Reading a Minibinder's Interface with a Sigma-70 Region 2 Domain

The surface that this binder covers is built from helices, with aliphatic and aromatic side chains lying among lysines and acidic residues. It belongs to an RNA polymerase sigma-70 region 2 domain-containing protein from Cytophagales. The binder, 66 residues long, meets it with its second and third helices.

Target sequence: MKNEELFLKKLIQNDKAAVKEIFQANVPLLLKYGHRFTNDVSLVDECLVAVFIDLWKNRATLAQNKSIKIYLLETLRHKIEEKLSQLQLKRA

Starting binder: MSELSEALKTFVKAFAELAKSYSSEELKEIFKKEFGKLIRAENPDYSTEELGEAFLQVLEIIEKAQ

The predicted pose of the binder on its target:
Amino acid sequence: MKNEELFLKKLIQNDKAAVKEIFQANVPLLLKYGHRFTNDVSLVDECLVAVFIDLWKNRATLAQNKSIKIYLLETLRHKIEEKLSQLQLKRA
Amino acid sequence: MSELSEALKTFVKAFAELAKSYSSEELKEIFKKEFGKLIRAENPDYSTEELGEAFLQVLEIIEKAQ
């Protein structure tokens, strides 16, 4: 059984331990990925925490169509890009 | 079953005290700004496993706040 499929099943069943396991497995990857978009350490940290809050909040929707890792990466990129776009607008 | 380090216990306890005064939305904002500092600490007395456990405990505090 693939670990991601097991974690997804646990999330659907409201098992908060799944969030802990997903956090442990993915934080280093997400930090590395987020720093591809910005050198602002606190922005990456804030977005990373927000991603895991959203994972728990939106867990029922995930069961439909997405791998957890893809969801985490896409969500992190989106949150970082939104904040960067807002900063660019202020500078313009 | 990992036990939390003293630094993480202190964070969770301080967050529980904040929950007495702040709404769920305010707590989420504080959590986002402050927990990242724990993730990036240079010489932590805690593991990534302990960080994950502390994350869950804070999530539970936020869900109970309204």

Every structure and every verdict on binding here comes from computation rather than experiment. Each variant makes one or more swaps in the incumbent, the best design so far, and is compared with it.

Problem: Is the K32F+F55V variant predicted to hold onto the target as well as the starting design?

Solution: No, it is predicted to hold on far less well, and no reliable complex emerges. In the incumbent, binder Lys32 on helix 2 lies against target Ala50, while Phe55 on helix 3 covers target Val19, Phe52 and Ile53. A new ring may crowd the first site, or valine may underfill the second; we cannot separate the two.

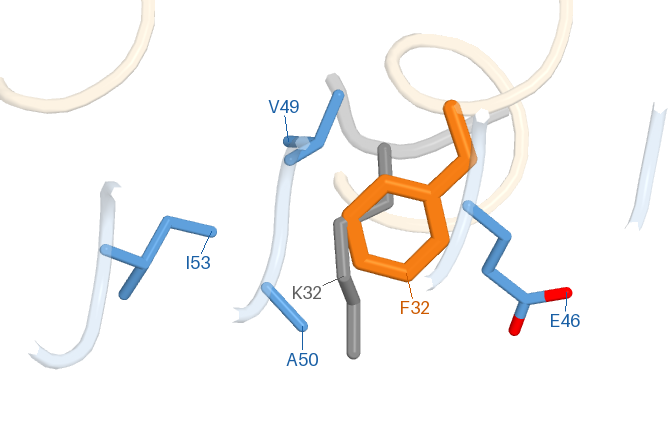
K32F, with the old side chain gray, the new one orange, and target Glu46, Val49, Ala50 and Ile53 blue. Throughout, dashed lines are the polar contacts of just the one model drawn; a bond that most other predictions lack is treated as absent in the text.

Problem: Does L51F+L56F show enhanced predicted affinity over the incumbent?

Solution: No, it is greatly diminished, with no trustworthy placement of the binder. Both leucines sit on helix 3, Leu51 against target Phe23 and Leu56 against target Lys16 and Val19. The swaps keep the hydrophobic character, so the size or shape of at least one ring is the likely trouble.

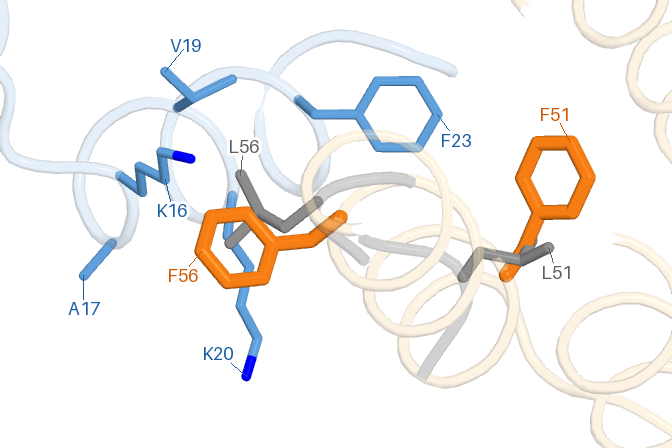
L56F and L51F beside target Lys16, Ala17, Val19, Lys20 and Phe23.

Problem: Is R40Y+E53W predicted to be a gain-of-affinity change?

Solution: No, predicted affinity falls sharply, and the binding arrangement becomes uncertain. Binder Arg40, on helix 2, forms a salt bridge with target Asp45, hydrogen-bonds to His35 and touches Val41. Binder Glu53, on helix 3, pairs with target Lys20. Neutral aromatics cannot reproduce these charge pairs, which plausibly contributes to the loss.

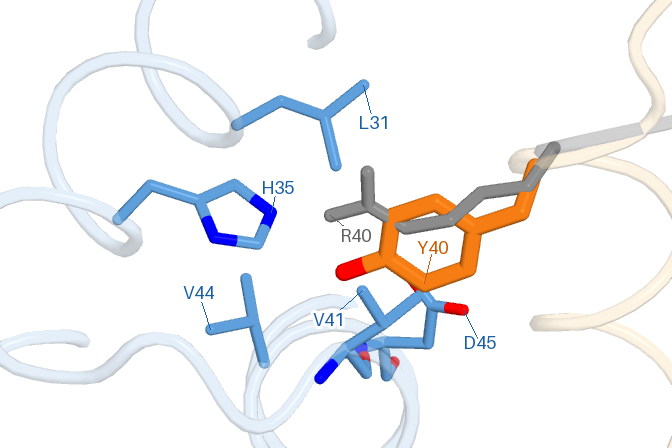
R40Y, laid onto the earlier design's pose, near target Leu31, His35, Val41, Val44 and Asp45.

Problem: Is predicted binding better after K32I+E63D, or not?

Solution: Better, yes, and by a wide margin. Where binder Lys32 meets only target Ala50, Ile32 also reaches Glu46 and Ile53, suggesting that a branched hydrocarbon suits this patch. On helix 3, the shorter Asp63 keeps the salt bridge to target Lys16 but lacks the hydrogen bond to Trp56.

Other contacts shift too. Binder Lys28 gains target Ile53, Ile39 moves from target Phe23 to Leu31, and Arg40 trades its bond to target His35 for contact with Ser42. We cannot yet divide the credit, and both swaps enter the incumbent.

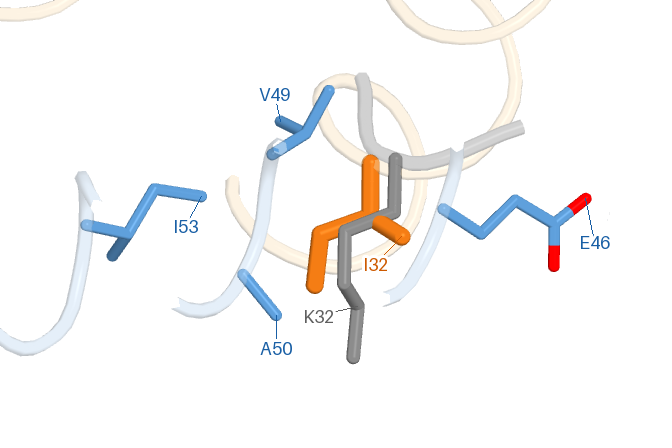
K32I among target Glu46, Val49, Ala50 and Ile53.

Problem: How does L51M+D63N affect this binder compared with the incumbent?

Solution: It probably underperforms badly, and the prediction yields no dependable complex. Asparagine is about the size of binder Asp63 but has no charge to pair with target Lys16. Methionine puts a more flexible chain where binder Leu51 meets target Phe23. Either could be responsible.

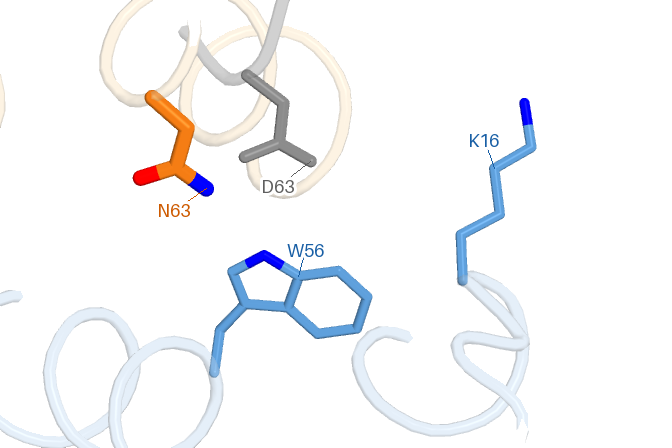
D63N near target Lys16 and Trp56.

Problem: Would you expect I32K to lose or gain affinity relative to the incumbent?

Solution: It loses predicted affinity. Back as lysine, binder residue 32 touches target Val49 and Ala50 but gives up Glu46 and Ile53, and binder Arg40 slips off target Ser42. This lone reversal shows that isoleucine contributes to the earlier gain, probably through a closer nonpolar fit. Ile32 stays.

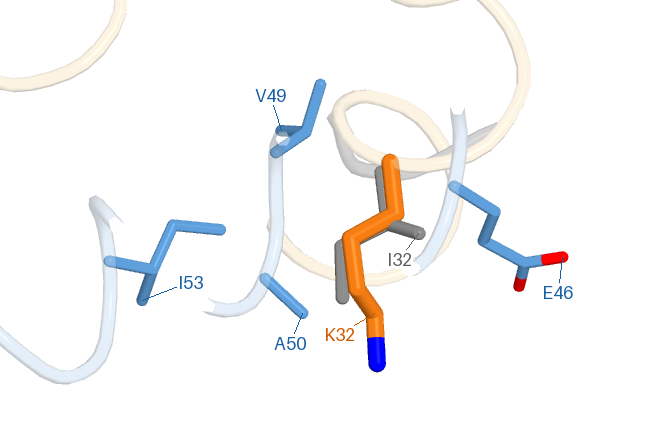
I32K alongside target Glu46, Val49, Ala50 and Ile53.

Problem: In the model, does the F31L variant still hold onto the target as well as before?

Solution: Yes, and it is predicted to hold even better. On helix 2, binder Phe31 touches target Val49 and Ile53, whereas leucine keeps only Ile53. Binder Lys28 also no longer sits close to the like charge of target Lys57. Perhaps the smaller side chain lets the helix settle more comfortably, though the contacts do not establish that. Leu31 is carried forward.

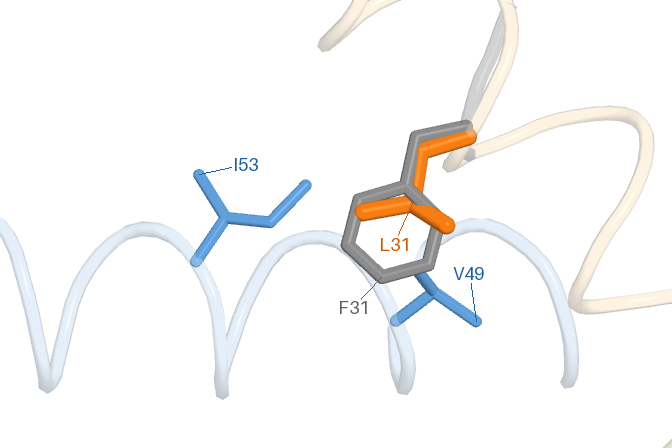
F31L next to target Val49 and Ile53.

Problem: Does the R40A+T48I variant show enhanced computed affinity over the incumbent?

Solution: No, it is comparable, so the incumbent stands. Binder Arg40 lies along target Val41, Ser42 and Asp45, while alanine only grazes Val41 and Asp45. On helix 3, Ile48 keeps threonine's contact with target Gln24 and adds Val27 and Pro28. Binder Lys28 is again near target Lys57. A loss at one site may offset a gain at the other.

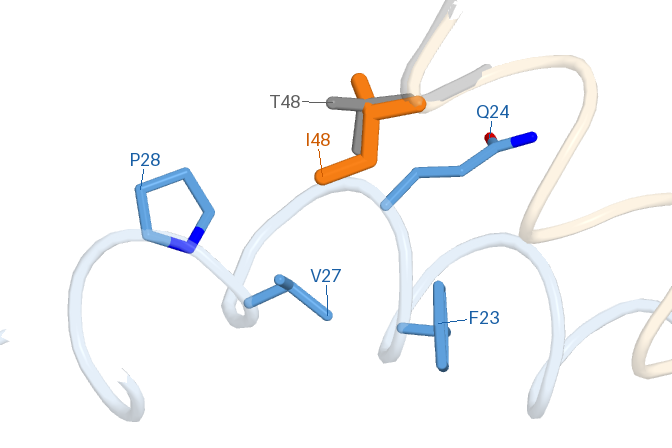
T48I with target Phe23, Gln24, Val27 and Pro28.

Problem: Does G36R+E53D count as a gain-of-affinity change in the prediction?

Solution: No, it greatly reduces predicted affinity, leaving no convincing docked arrangement. Binder Gly36, on helix 2, just brushes target Asp45 and Val49, and there may be no room for arginine despite the nearby acid. Aspartate at binder position 53 keeps the charge but may fall short of target Lys20. Neither explanation is tested separately.

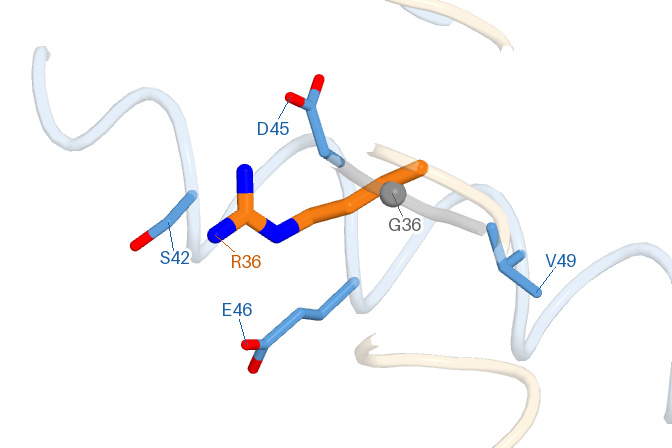
G36R facing target Ser42, Asp45, Glu46 and Val49.

Problem: Is binding expected to be better after R40A alone, or not?

Solution: It is not; the prediction is worse. Binder Ala40 scarcely reaches target Val41 and Asp45 and loses Ser42 altogether. Arginine's length and positive charge seem to suit this acidic spot. The result also suggests that Ile48 compensates when the two swaps come together.

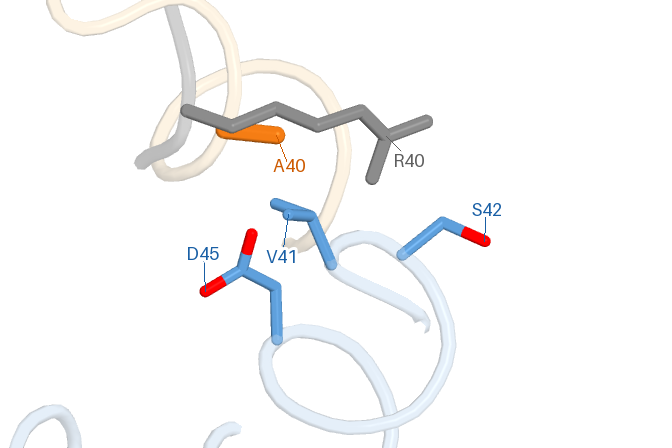
R40A near target Val41, Ser42 and Asp45.

Problem: How should we rate E53R+F55R against the incumbent?

Solution: It probably underperforms by a long way, and the model cannot place it with confidence. Binder Glu53 pairs with target Lys20, so arginine there would replace attraction with repulsion. Binder Phe55 nestles among target Val19, Phe23, Phe52 and Ile53, a greasy setting where a charge should be costly. Both swaps are suspect.

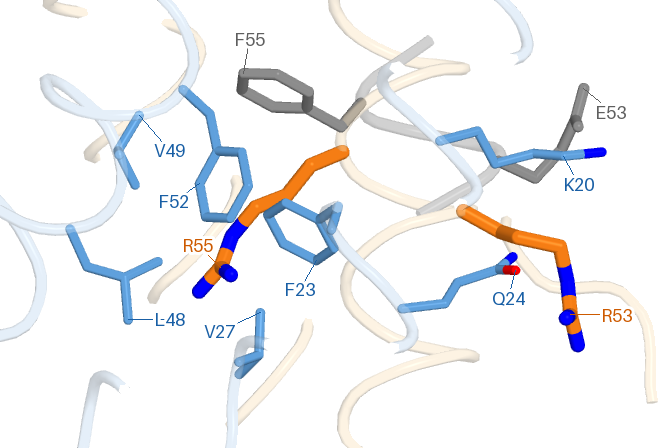
F55R and E53R, laid onto the earlier design's pose, with target Lys20, Phe23, Gln24, Val27, Leu48, Val49 and Phe52.

Problem: Can you tell whether F55V+L59I is predicted to lose or gain affinity?

Solution: It loses a great deal, and no credible complex is predicted. Valine probably cannot span the hydrophobic patch under binder Phe55. One turn along helix 3, Leu59 rests against target Val19 and Trp56, where isoleucine would present a different shape. Both new residues branch at the beta carbon, which helices tend to disfavor, but their individual effects remain unknown.

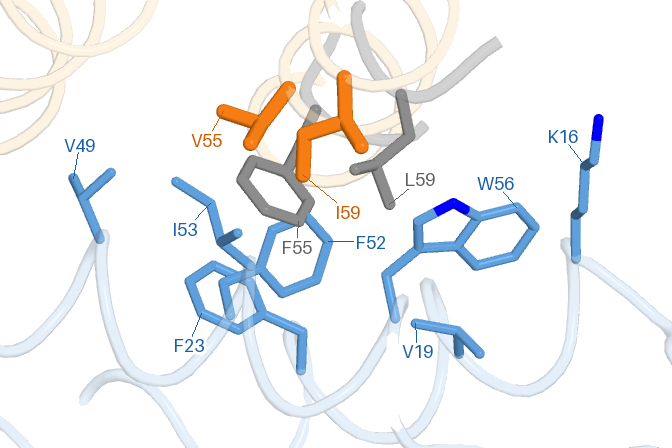
F55V and L59I among target Lys16, Val19, Phe23, Val49, Phe52, Ile53 and Trp56.

Problem: Should the M1N+Q66E variant hold onto the target as well as before?

Solution: Yes, and even better, according to the prediction. These are the binder's two terminal loop residues, and neither makes lasting contact with the target before or after. The contacts do not explain this gain. Both swaps join the incumbent.

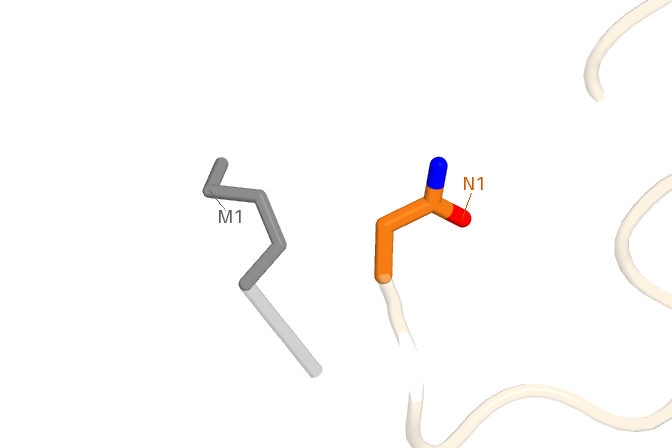
M1N, with the old binder laid onto the new pose and no target residue close enough to be drawn.

Problem: Is predicted affinity enhanced in the L31F+K33A variant?

Solution: No, it is much diminished. Binder Phe31 regains target Val49 alongside Ile53, but we have already seen leucine favored here. Next along helix 2, Lys33 forms a salt bridge with target Glu46, which alanine hardly reaches. Losing that pair may deepen the decline, though K33A is not tested alone.

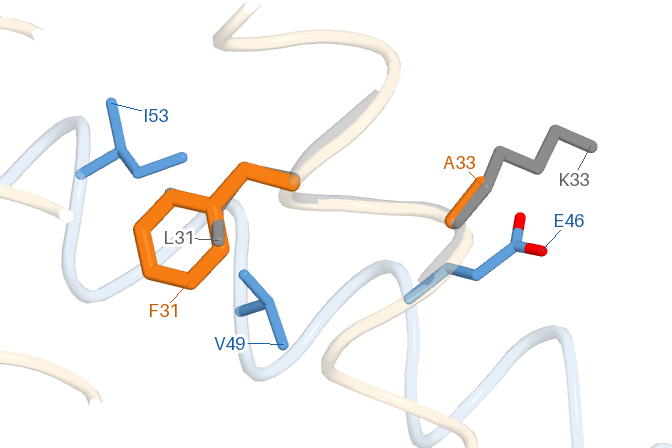
L31F and K33A beside target Glu46, Val49 and Ile53.

Problem: Is F55M predicted to be a gain-of-affinity swap?

Solution: No, it reduces predicted affinity. Binder Met55 keeps target Phe23 and picks up Val49, but loses Val19 and Phe52. Binder Leu59 gains target Ile53, while Arg40 loosens from target Ser42 and Asp45, and Glu49 loses a backbone hydrogen bond with target Gln24. Being hydrophobic is apparently not enough here; the broad, rigid ring seems to seat the binder better.

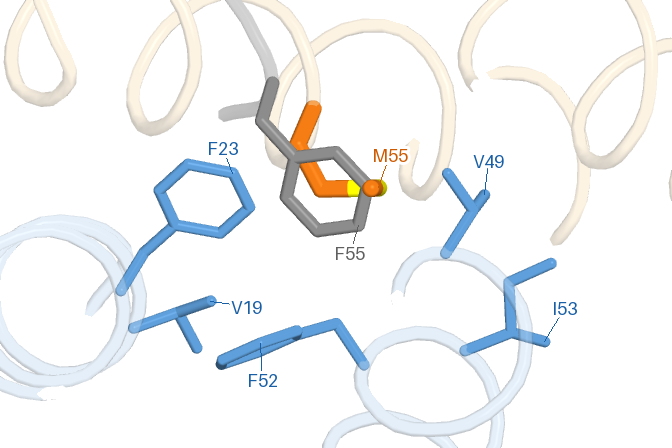
F55M amid target Val19, Phe23, Val49, Phe52 and Ile53.

Problem: With the new terminal residues in place, is predicted binding better after R40A+T48I, or not?

Solution: Not better; it is about unchanged. Binder Ala40 forfeits the salt bridge with target Asp45 and the contacts with Val41 and Ser42. Binder residue 48 moves from target Gln24 to Phe23 and Val27 on becoming isoleucine. Binder Phe55 gains target Ile53, and Glu49 eases away from target Gln24. Again the changes appear to balance, and the incumbent stays.

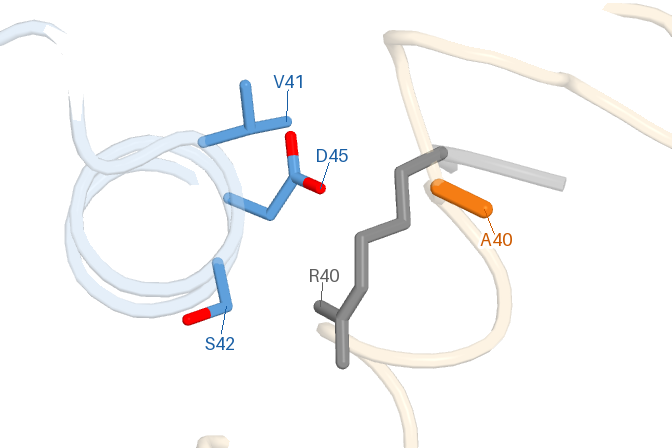
R40A with target Val41, Ser42 and Asp45.

Problem: How does T48I by itself compare with the incumbent?

Solution: It probably matches it, and is not adopted. Binder Ile48 retains target Gln24 and adds Phe23 and Val27, yet predicted binding does not improve. Whatever isoleucine offers in the absence of Arg40 does not show up in its presence, and the contacts do not say why.

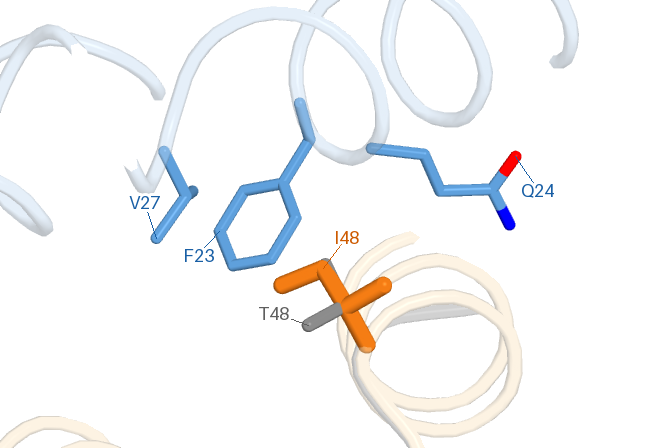
T48I against target Phe23, Gln24 and Val27.

The best design overall carries M1N+F31L+K32I+E63D+Q66E. It is predicted to bind far better than the starting design, and its interface is modelled with confidence.

Final binder: NSELSEALKTFVKAFAELAKSYSSEELKEILIKEFGKLIRAENPDYSTEELGEAFLQVLEIIDKAE

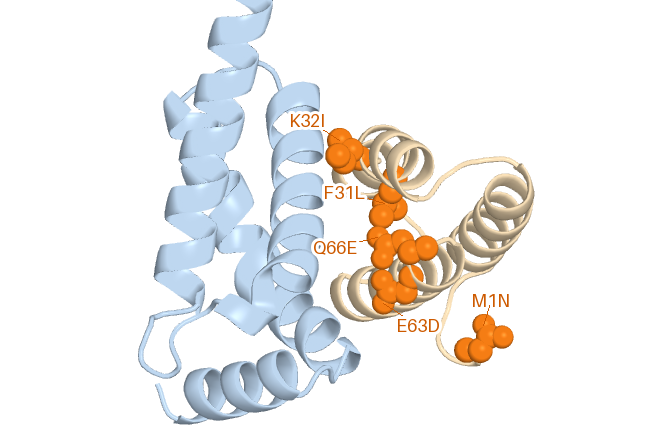
The whole final complex, with the target pale blue, the binder pale orange and the side chains that differ from the start as orange spheres.

So what does this target want? The predictions favor a well-fitted hydrophobic center: phenylalanine at binder position 55 against target Val19, Phe23 and Phe52, isoleucine at 32 over target Ala50 and Ile53, and leucine at 31 beside that same Ile53. Binder Phe35, Ile39, Leu51, Leu56 and Leu59 complete this surface, though none is tested alone.

Around the center, the predictions favor complementary charges. Binder Arg40 pairs with target Asp45, Lys33 with target Glu46, Glu53 with target Lys20, and Asp63 with target Lys16 while also hydrogen-bonding to Trp56 in the final model. Of these, only Arg40 has the support of a single swap. Binder position 48 accepts threonine or isoleucine, and the terminal pair helps for reasons unexplained.

The predictions argue against giving up the ring at binder position 55, restoring lysine at 32 or phenylalanine at 31, and trimming Arg40 on its own. More tentatively, since the evidence comes from paired swaps, they discourage disturbing the other salt bridges or adding bulk at binder positions 36, 51 and 56.